# Minibinder design against a Paenibacillus larvae metalloendopeptidase

The starting design is a 79-residue, three-helix minibinder that sits against a largely helical, hydrophobic face of the anthrax toxin lethal factor-related metalloendopeptidase from Paenibacillus larvae. All structures here are models, and every effect on binding is computed rather than measured.

Target sequence: MKLYTLFHEFGHTVDHLLFDNISLEEEFSEIYEEEKDKITIEDYIKIDSEEFFAGIFGYLYSPYPQIREQIQREAPKTCEFIKNLVENYQPDESTEAA

Starting binder: NGLSGKEIARLMELAIKAYKVAKEKGYSSSVRQRLREIIAILREEYGENPGDEPLSPEEAENLRRQADEVLAEEEEEEQ

Modelled complex:
């Protein structure tokens, strides 16, 4: 199976299951509207913010460095948003303080 | 020039958590099966890329154990 396709679907589960549909929140929606017309890699993921999140997630973690470089150059705010979510994620800290 | 060991580890942590959430909330076996496939792929890729920015030995062992438990748990449940 092609790694990108699986990681695109993984991006949806990250968005929906771990970050409570964060791609639909205003902060990400504004980034999506700003950057959707700046990417050249794929048209399908421009159709809404959910597909944009999942698609960029899949390209950002592509094993191909030229693809990772391209997407970070074309959609730097979306890539930074996703990288911050991934890098700040604390799965072993599941116990809520409150 | 692939992903760093830390990047792979972060992705695997996310996939393991997503699998647990999907199981707790009763998501379809299709969703859980895809997450298991992701976990298996990431575990294999980590074994191939541990040298760039590897986790500490303790973190790597803990993460590997969690991945193995997810992969084994589904087989036991399907019996």
């Amino acid at each position: 199976m092609k790694l990108y396709t699986l990681f695109h679907e993984f991006g949806h589960t990250v968005d929906h299951l771990l970050f409570d549909n964060i791609s639909l929140e205003e902060e990400f929606s504004e980034i999506y509207e700003e950057e959707k017309d700046k990417i050249t890699i794929e048209d399908y993921i421009k159709i809404d913010s959910e597909e944009f999140f999942a698609g960029i997630f899949g390209y950002l973690y592509s094993p191909y460095p030229q693809i990772r470089e391209q997407i970070q150059r074309e959609a730097p705010k979306t890539c930074e948003f996703i990288k911050n979510l991934v890098e700040n994620y604390q799965p072993d800290e599941s116990t809520e303080a409150a | 020039n692939g992903l760093s060991g830390k990047e792979i580890a972060r992705l695997m942590e996310l996939a393991i958590k997503a699998y647990k959430v999907a199981k707790e909330k009763g998501y379809s076996s299709s969703v859980r099966q895809r997450l298991r496939e992701i976990i298996a792929i990431l575990r294999e890729e980590y074994g191939e890329n541990p040298g760039d920015e590897p986790l500490s030995p303790e973190e790597a062992e803990n993460l590997r154990r969690q991945a193995d438990e997810v992969l084994a748990e589904e087989e036991e449940e399907e019996q």

On binder helix 1, Leu11 meets the target's Phe10, Phe57 and Tyr61, while Leu14 lies against its Phe10, Leu18, Val86 and Tyr89. On helix 2, Leu35, Ile38 and Leu42 cover the target's Leu6, Phe7, Phe10 and Thr13. The N-terminal loop reaches target Tyr61, Pro65 and Arg68.

Substitutions are always in the binder. Each variant is made from and compared with the template, the best design so far.

## 1. Leu3Phe + Asn62Lys

Computed binding is essentially unchanged, and the starting design remains the template. Leu3 rests on target Tyr61 and Arg68; the larger phenylalanine keeps Tyr61 but trades Arg68 for Ser62 and Pro63. Binder position 62, on helix 3, has no lasting target contact before or after.

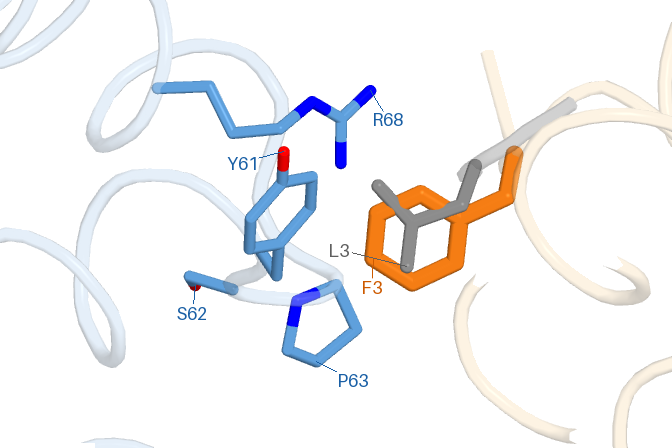
Leu3Phe near target Tyr61, Ser62, Pro63 and Arg68, with the old side chain gray, the new one orange and target residues blue. Throughout, dashed lines are the polar contacts of just the one model drawn; some don't hold up in repeat predictions, and the text doesn't count them.

## 2. Leu11Ile + Gln66Ile

This variant ranks level with the template and is not kept. Ile11 retains leucine's aromatic partners, target Phe10, Phe57 and Tyr61, and adds Val86, so either branched hydrocarbon seems to fit. Binder position 66 stays off the interface. Binder Arg10 gains hydrogen bonds to the target backbone at Glu87 and Tyr89, without evident benefit.

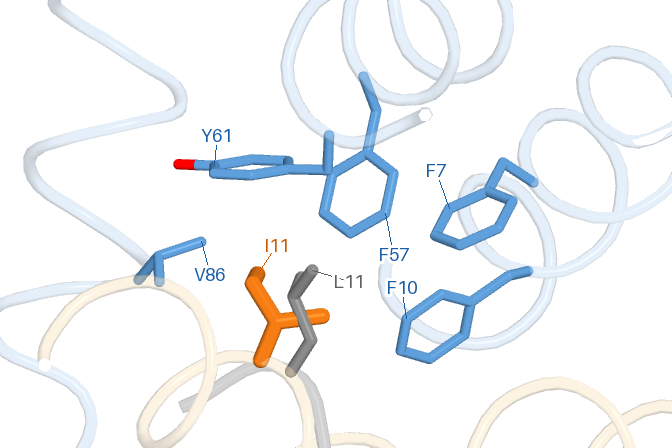
Leu11Ile among target Phe7, Phe10, Phe57, Tyr61 and Val86.

## 3. Leu14Ile + Ala18Asn

The model finds binding about equally likely, so the template stands. Ile14 touches the same hydrophobic target residues as leucine. A turn along helix 1, Asn18 gives up alanine's contact with target Leu18 and hydrogen-bonds to target Thr13, perhaps an even exchange.

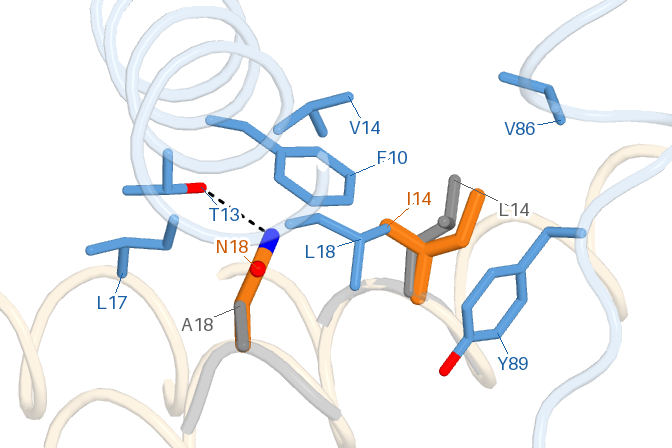
Leu14Ile and Ala18Asn with target Phe10, Thr13, Val14, Leu18 and Tyr89.

## 4. Glu13Phe + Gln66Met

The pair scores about the same as the template and is dropped. Glu13, on helix 1, touches target Pro91, but its aromatic replacement finds no steady partner, and neither does Met66. Extra hydrophobic surface presumably helps little unless it lies against the target.

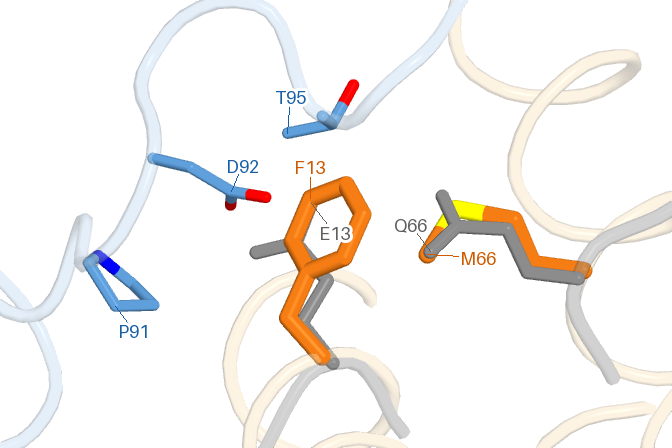
Glu13Phe and Gln66Met, with target Pro91, Asp92 and Thr95.

## 5. Glu13Ile + Leu42Ile

No real change in binding is predicted, and neither substitution is retained. Ile13 adds target Tyr89 to the Pro91 contact. On helix 2, Leu42 sits against target Phe7, whereas Ile42 only grazes Phe7 and Phe10. A gain and a loss may cancel, or both may be minor.

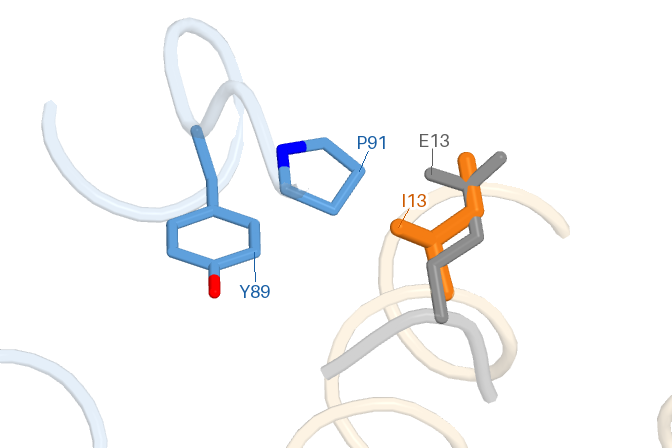
Glu13Ile beside target Tyr89 and Pro91.

## 6. Arg34Ser + Ile41Val

The ranking hardly moves, leaving the template in place. Binder position 34 only brushes target Leu6 and Glu9 as either arginine or serine, which suggests the positive charge contributes little. Ile41 skims target Leu3 and Leu6, while the smaller valine settles against Leu3 and Phe7.

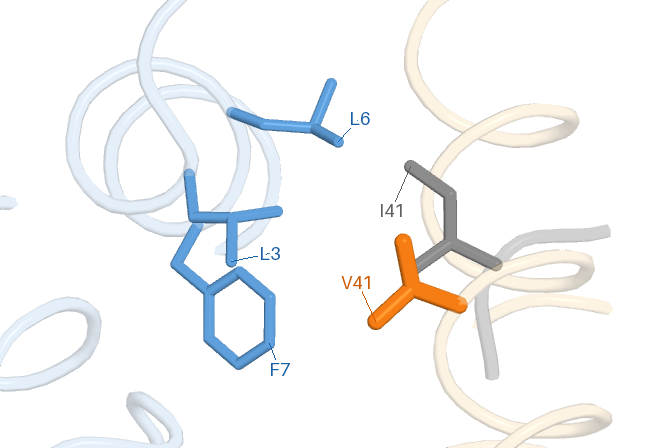
Ile41Val with target Leu3, Leu6 and Phe7.

## 7. Lys17Glu + Arg34Ser

Computed binding holds steady, and the variant is set aside. Glu17 keeps lysine's contacts with target Leu18 and Tyr89 and adds Pro91. Since the charge is reversed, this helix 1 position probably works through the carbon portion of its side chain. Ser34 makes only glancing contact with target Leu6.

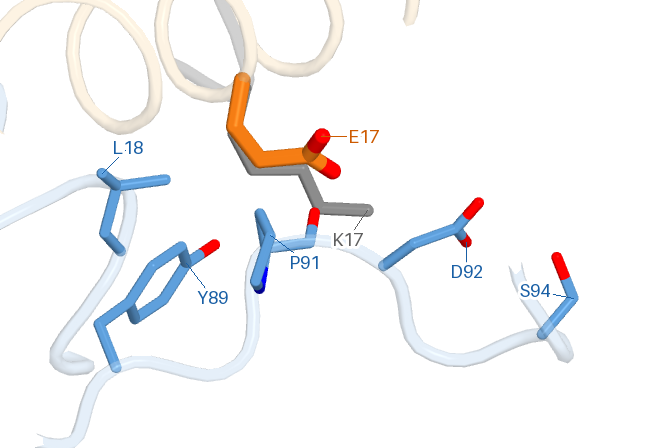
Lys17Glu with target Leu18, Tyr89, Pro91, Asp92 and Ser94.

## 8. Asn1Gln + Arg34Ser

This combination ties with the template and is not adopted. Gln1 still touches target Pro65, but the backbone hydrogen bond from Asn1 to target Arg68 disappears. Ser34 now hydrogen-bonds to target Glu9, a bond absent from the earlier serine variants and so probably not a firm one.

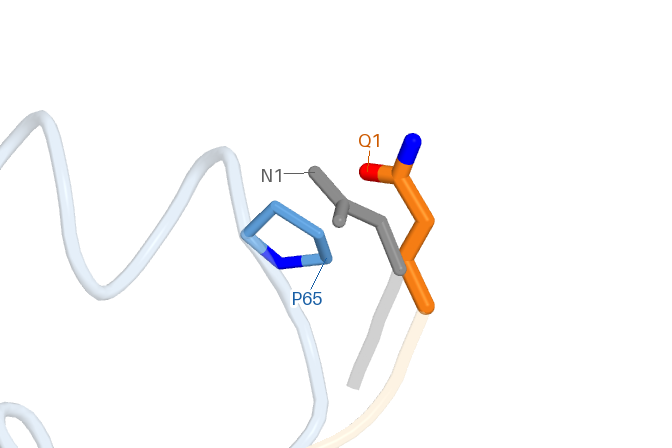
Asn1Gln next to target Pro65.

## 9. Leu14Met + Lys25Arg

Computed binding goes up, and this variant becomes the template. Met14 keeps target Leu18, Val86 and Tyr89, leaves Phe10, and reaches Val14 and Phe19. Its long, flexible side chain may fill this hydrophobic hollow better than leucine or isoleucine. Arg25, on helix 1, just reaches target His16 and Leu17, where lysine had no steady contact.

Binder Leu11 also picks up target Val86, and binder Arg10 hydrogen-bonds to the backbone of target Tyr89, but both contacts occur in neutral variants too. Methionine is the likelier contributor, though the substitutions are not tested separately.

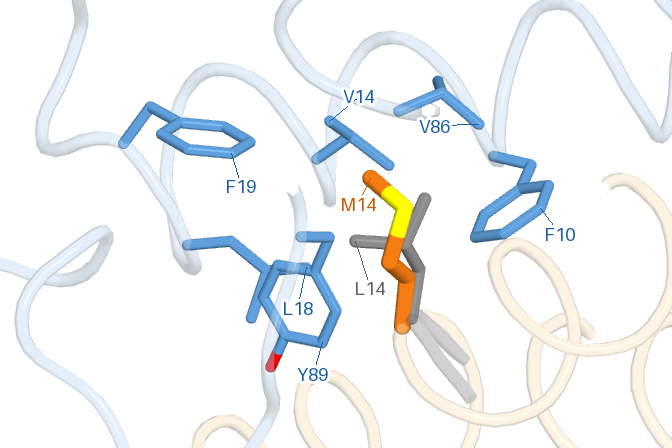
Leu14Met among target Phe10, Val14, Leu18, Phe19, Val86 and Tyr89.

## 10. Glu13Gln + Glu76Lys

The variant ranks better, so both substitutions join the template. The contacts do not explain why: Gln13 touches target Tyr89 and Pro91 just as Glu13 does in the preceding template, and binder position 76 on helix 3 has no steady partner. A less negative binder might suit this acidic target, but removing the charge of Glu13 brought no gain in variants 4 and 5.

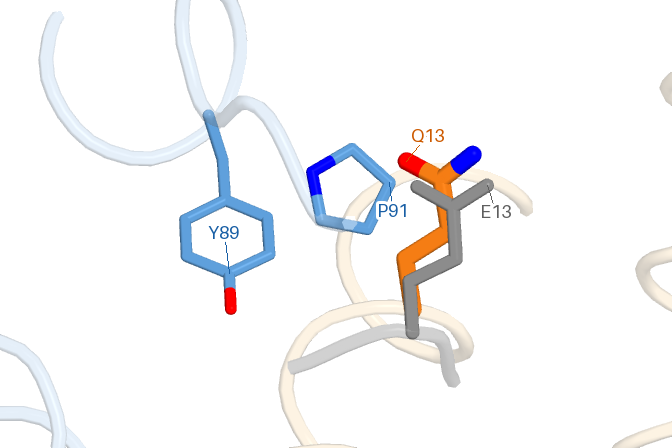
Glu13Gln beside target Tyr89 and Pro91.

## 11. Arg10Lys + Val21Leu

By the model, binding is neither more nor less likely, and the template is unchanged. Arg10 lies along target Val86, Glu87 and Tyr89, hydrogen-bonding to the backbone of the latter two. Lysine keeps only the contact and bond with Tyr89, which appear sufficient. Leu21 touches target Leu17 as valine does.

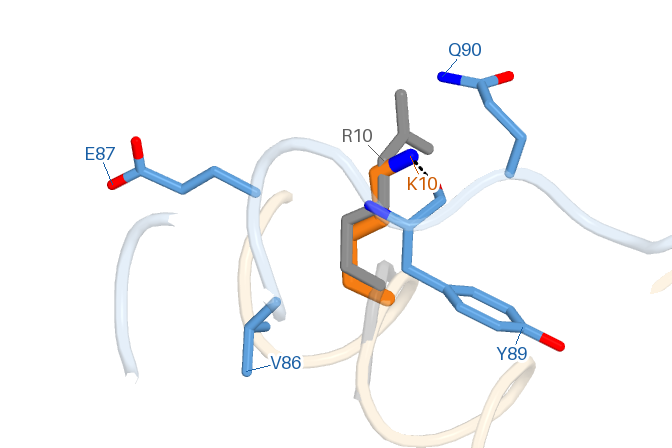
Arg10Lys with target Val86, Glu87, Tyr89 and Gln90.

## 12. Leu3Arg + Met14Asp

These substitutions are predicted to impair binding severely and are discarded. Asp14 touches target Phe10 and Leu18 but loses methionine's contacts with Val14, Val86 and Tyr89. Nearby, binder Leu11 lets go of target Phe57 and Val86, and binder Gln13 of target Pro91.

Arg3 leaves target Arg68, touches Phe7, Tyr61 and Pro63, and hydrogen-bonds to the Tyr61 backbone. It may share the blame, but the likelier cause is the short, charged aspartate, which sheds water on burial and finds hydrophobic neighbors in return.

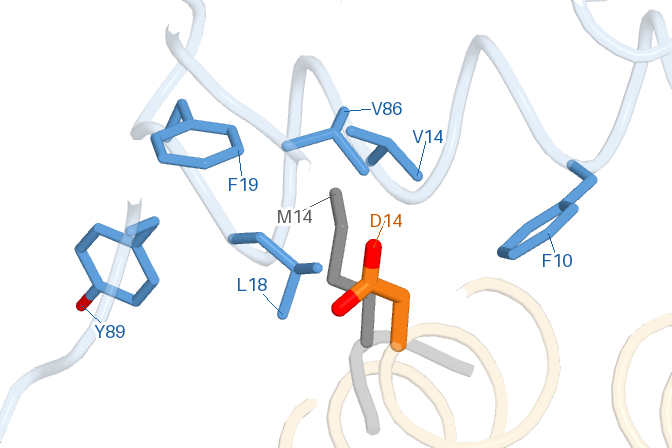
Met14Asp among target Phe10, Val14, Leu18, Phe19, Val86 and Tyr89.

## 13. Ala18Val + Ile38Tyr

This pair scores below the template and is not carried forward. Both side chains grow and gain partners: Val18 adds target Thr13 and Val14 to Leu18, and Tyr38 adds target Phe7 to Leu6 and Phe10. However, binder Leu11 loses target Phe10, and binder Ile41 and Leu42 lose target Phe7. The added bulk seems to displace existing packing, though either substitution could be responsible.

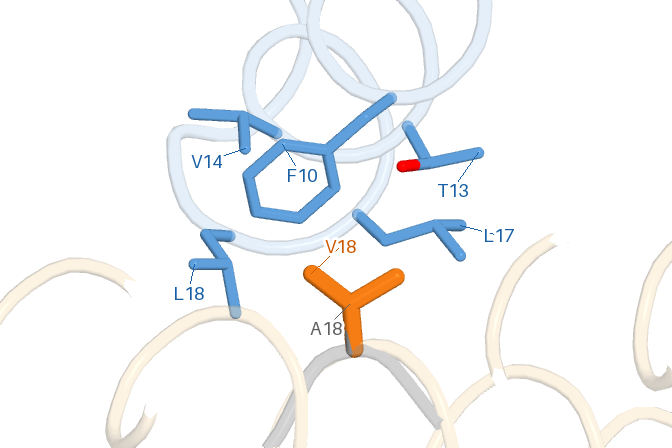
Ala18Val with target Phe10, Thr13, Val14, Leu17 and Leu18.

## 14. Asn1Gln + Asn62Arg

Predicted binding stays where it was, as does the template. Asn1 by now only grazes target Pro65, and glutamine grazes Pro63 instead, consistent with a loosely held terminus. Binder Arg62 makes no stable contact with the target.

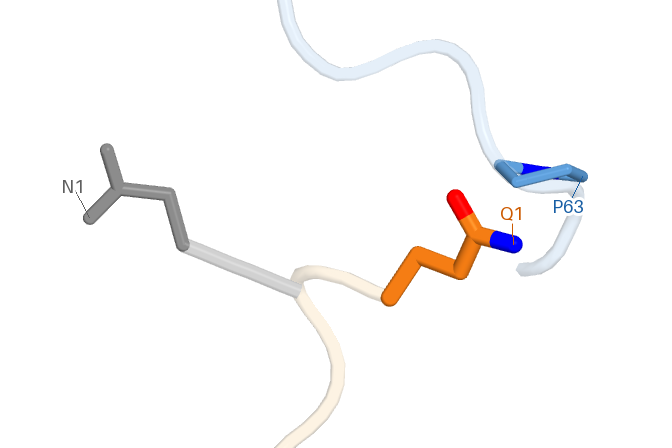
Asn1Gln near target Pro63, with the old binder laid onto the new pose.

## 15. Ile38Thr + Glu58Arg

The variant ranks alongside the template without replacing it. The smaller, more polar Thr38 keeps target Phe10 but loses Leu6, and binder Ile41 slips off target Phe7, at no clear cost. Binder position 58, on helix 3, stays off the interface with either charge.

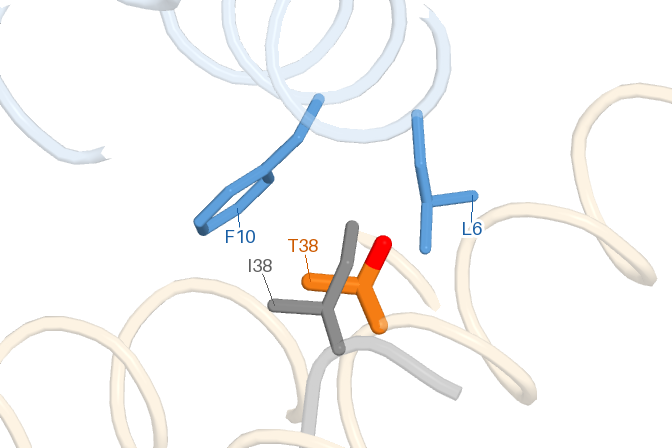
Ile38Thr against target Leu6 and Phe10.

## 16. Leu3Gln + Arg34Met

Computed binding shows no clear shift, and neither substitution is kept. Gln3 exchanges leucine's packing on target Tyr61 and Arg68 for a hydrogen bond to the Tyr61 backbone. Met34 keeps arginine's contacts in this template, target Leu6 and Glu9, and adds Phe10. Both positions appear to accept quite different chemistry.

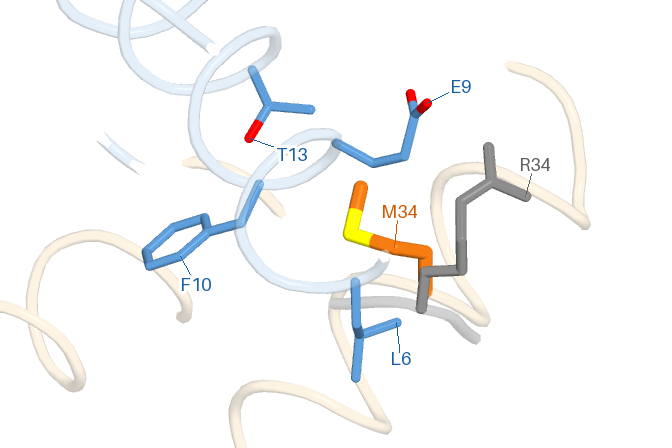
Arg34Met with target Leu6, Glu9, Phe10 and Thr13.

## 17. Lys6Ala + Ile38Thr

The pair scores on a par with the template, which is retained. Binder position 6, on helix 1, has no steady target contact either way. Thr38 again loses target Leu6 and keeps Phe10, this time also touching Phe7, which binder Ile41 leaves. As in variant 15, a smaller side chain seems tolerated here.

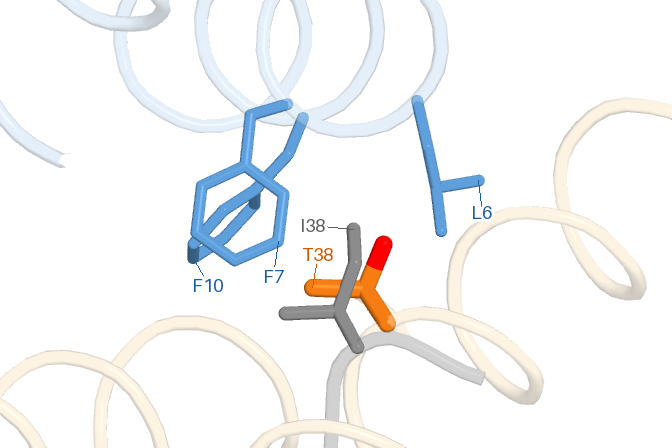
Ile38Thr with target Leu6, Phe7 and Phe10.

## The final design and what the target wants

The best design is variant 10, which carries Glu13Gln + Leu14Met + Lys25Arg + Glu76Lys. It ranks better than the start, and its interface is predicted with confidence.

Final binder: NGLSGKEIARLMQMAIKAYKVAKERGYSSSVRQRLREIIAILREEYGENPGDEPLSPEEAENLRRQADEVLAEEEKEEQ

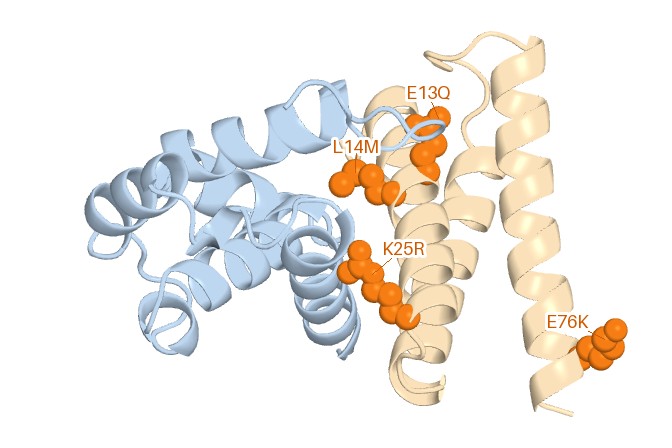
The final complex, with the target pale blue, the binder pale orange and side chains that differ from the start as orange spheres.

The predictions favor a hydrophobic center on binder helix 1: leucine or isoleucine at position 11 against target Phe10, Phe57 and Tyr61, and methionine at 14 among target Val14, Leu18, Val86 and Tyr89. Beside it, arginine or lysine at binder position 10 can hydrogen-bond to the target backbone. Helix 2 covers target Leu6, Phe7 and Phe10 with modestly sized, mostly aliphatic side chains at 38, 41 and 42.

Binder Gln13, Arg25 and Lys76 belong to the favored pairs, although their individual contributions are unknown. Binder positions 1, 17 and 34 look permissive. The changes to avoid, each inferred from a paired substitution, are a buried charge at 14 and added bulk at 18 and 38 together.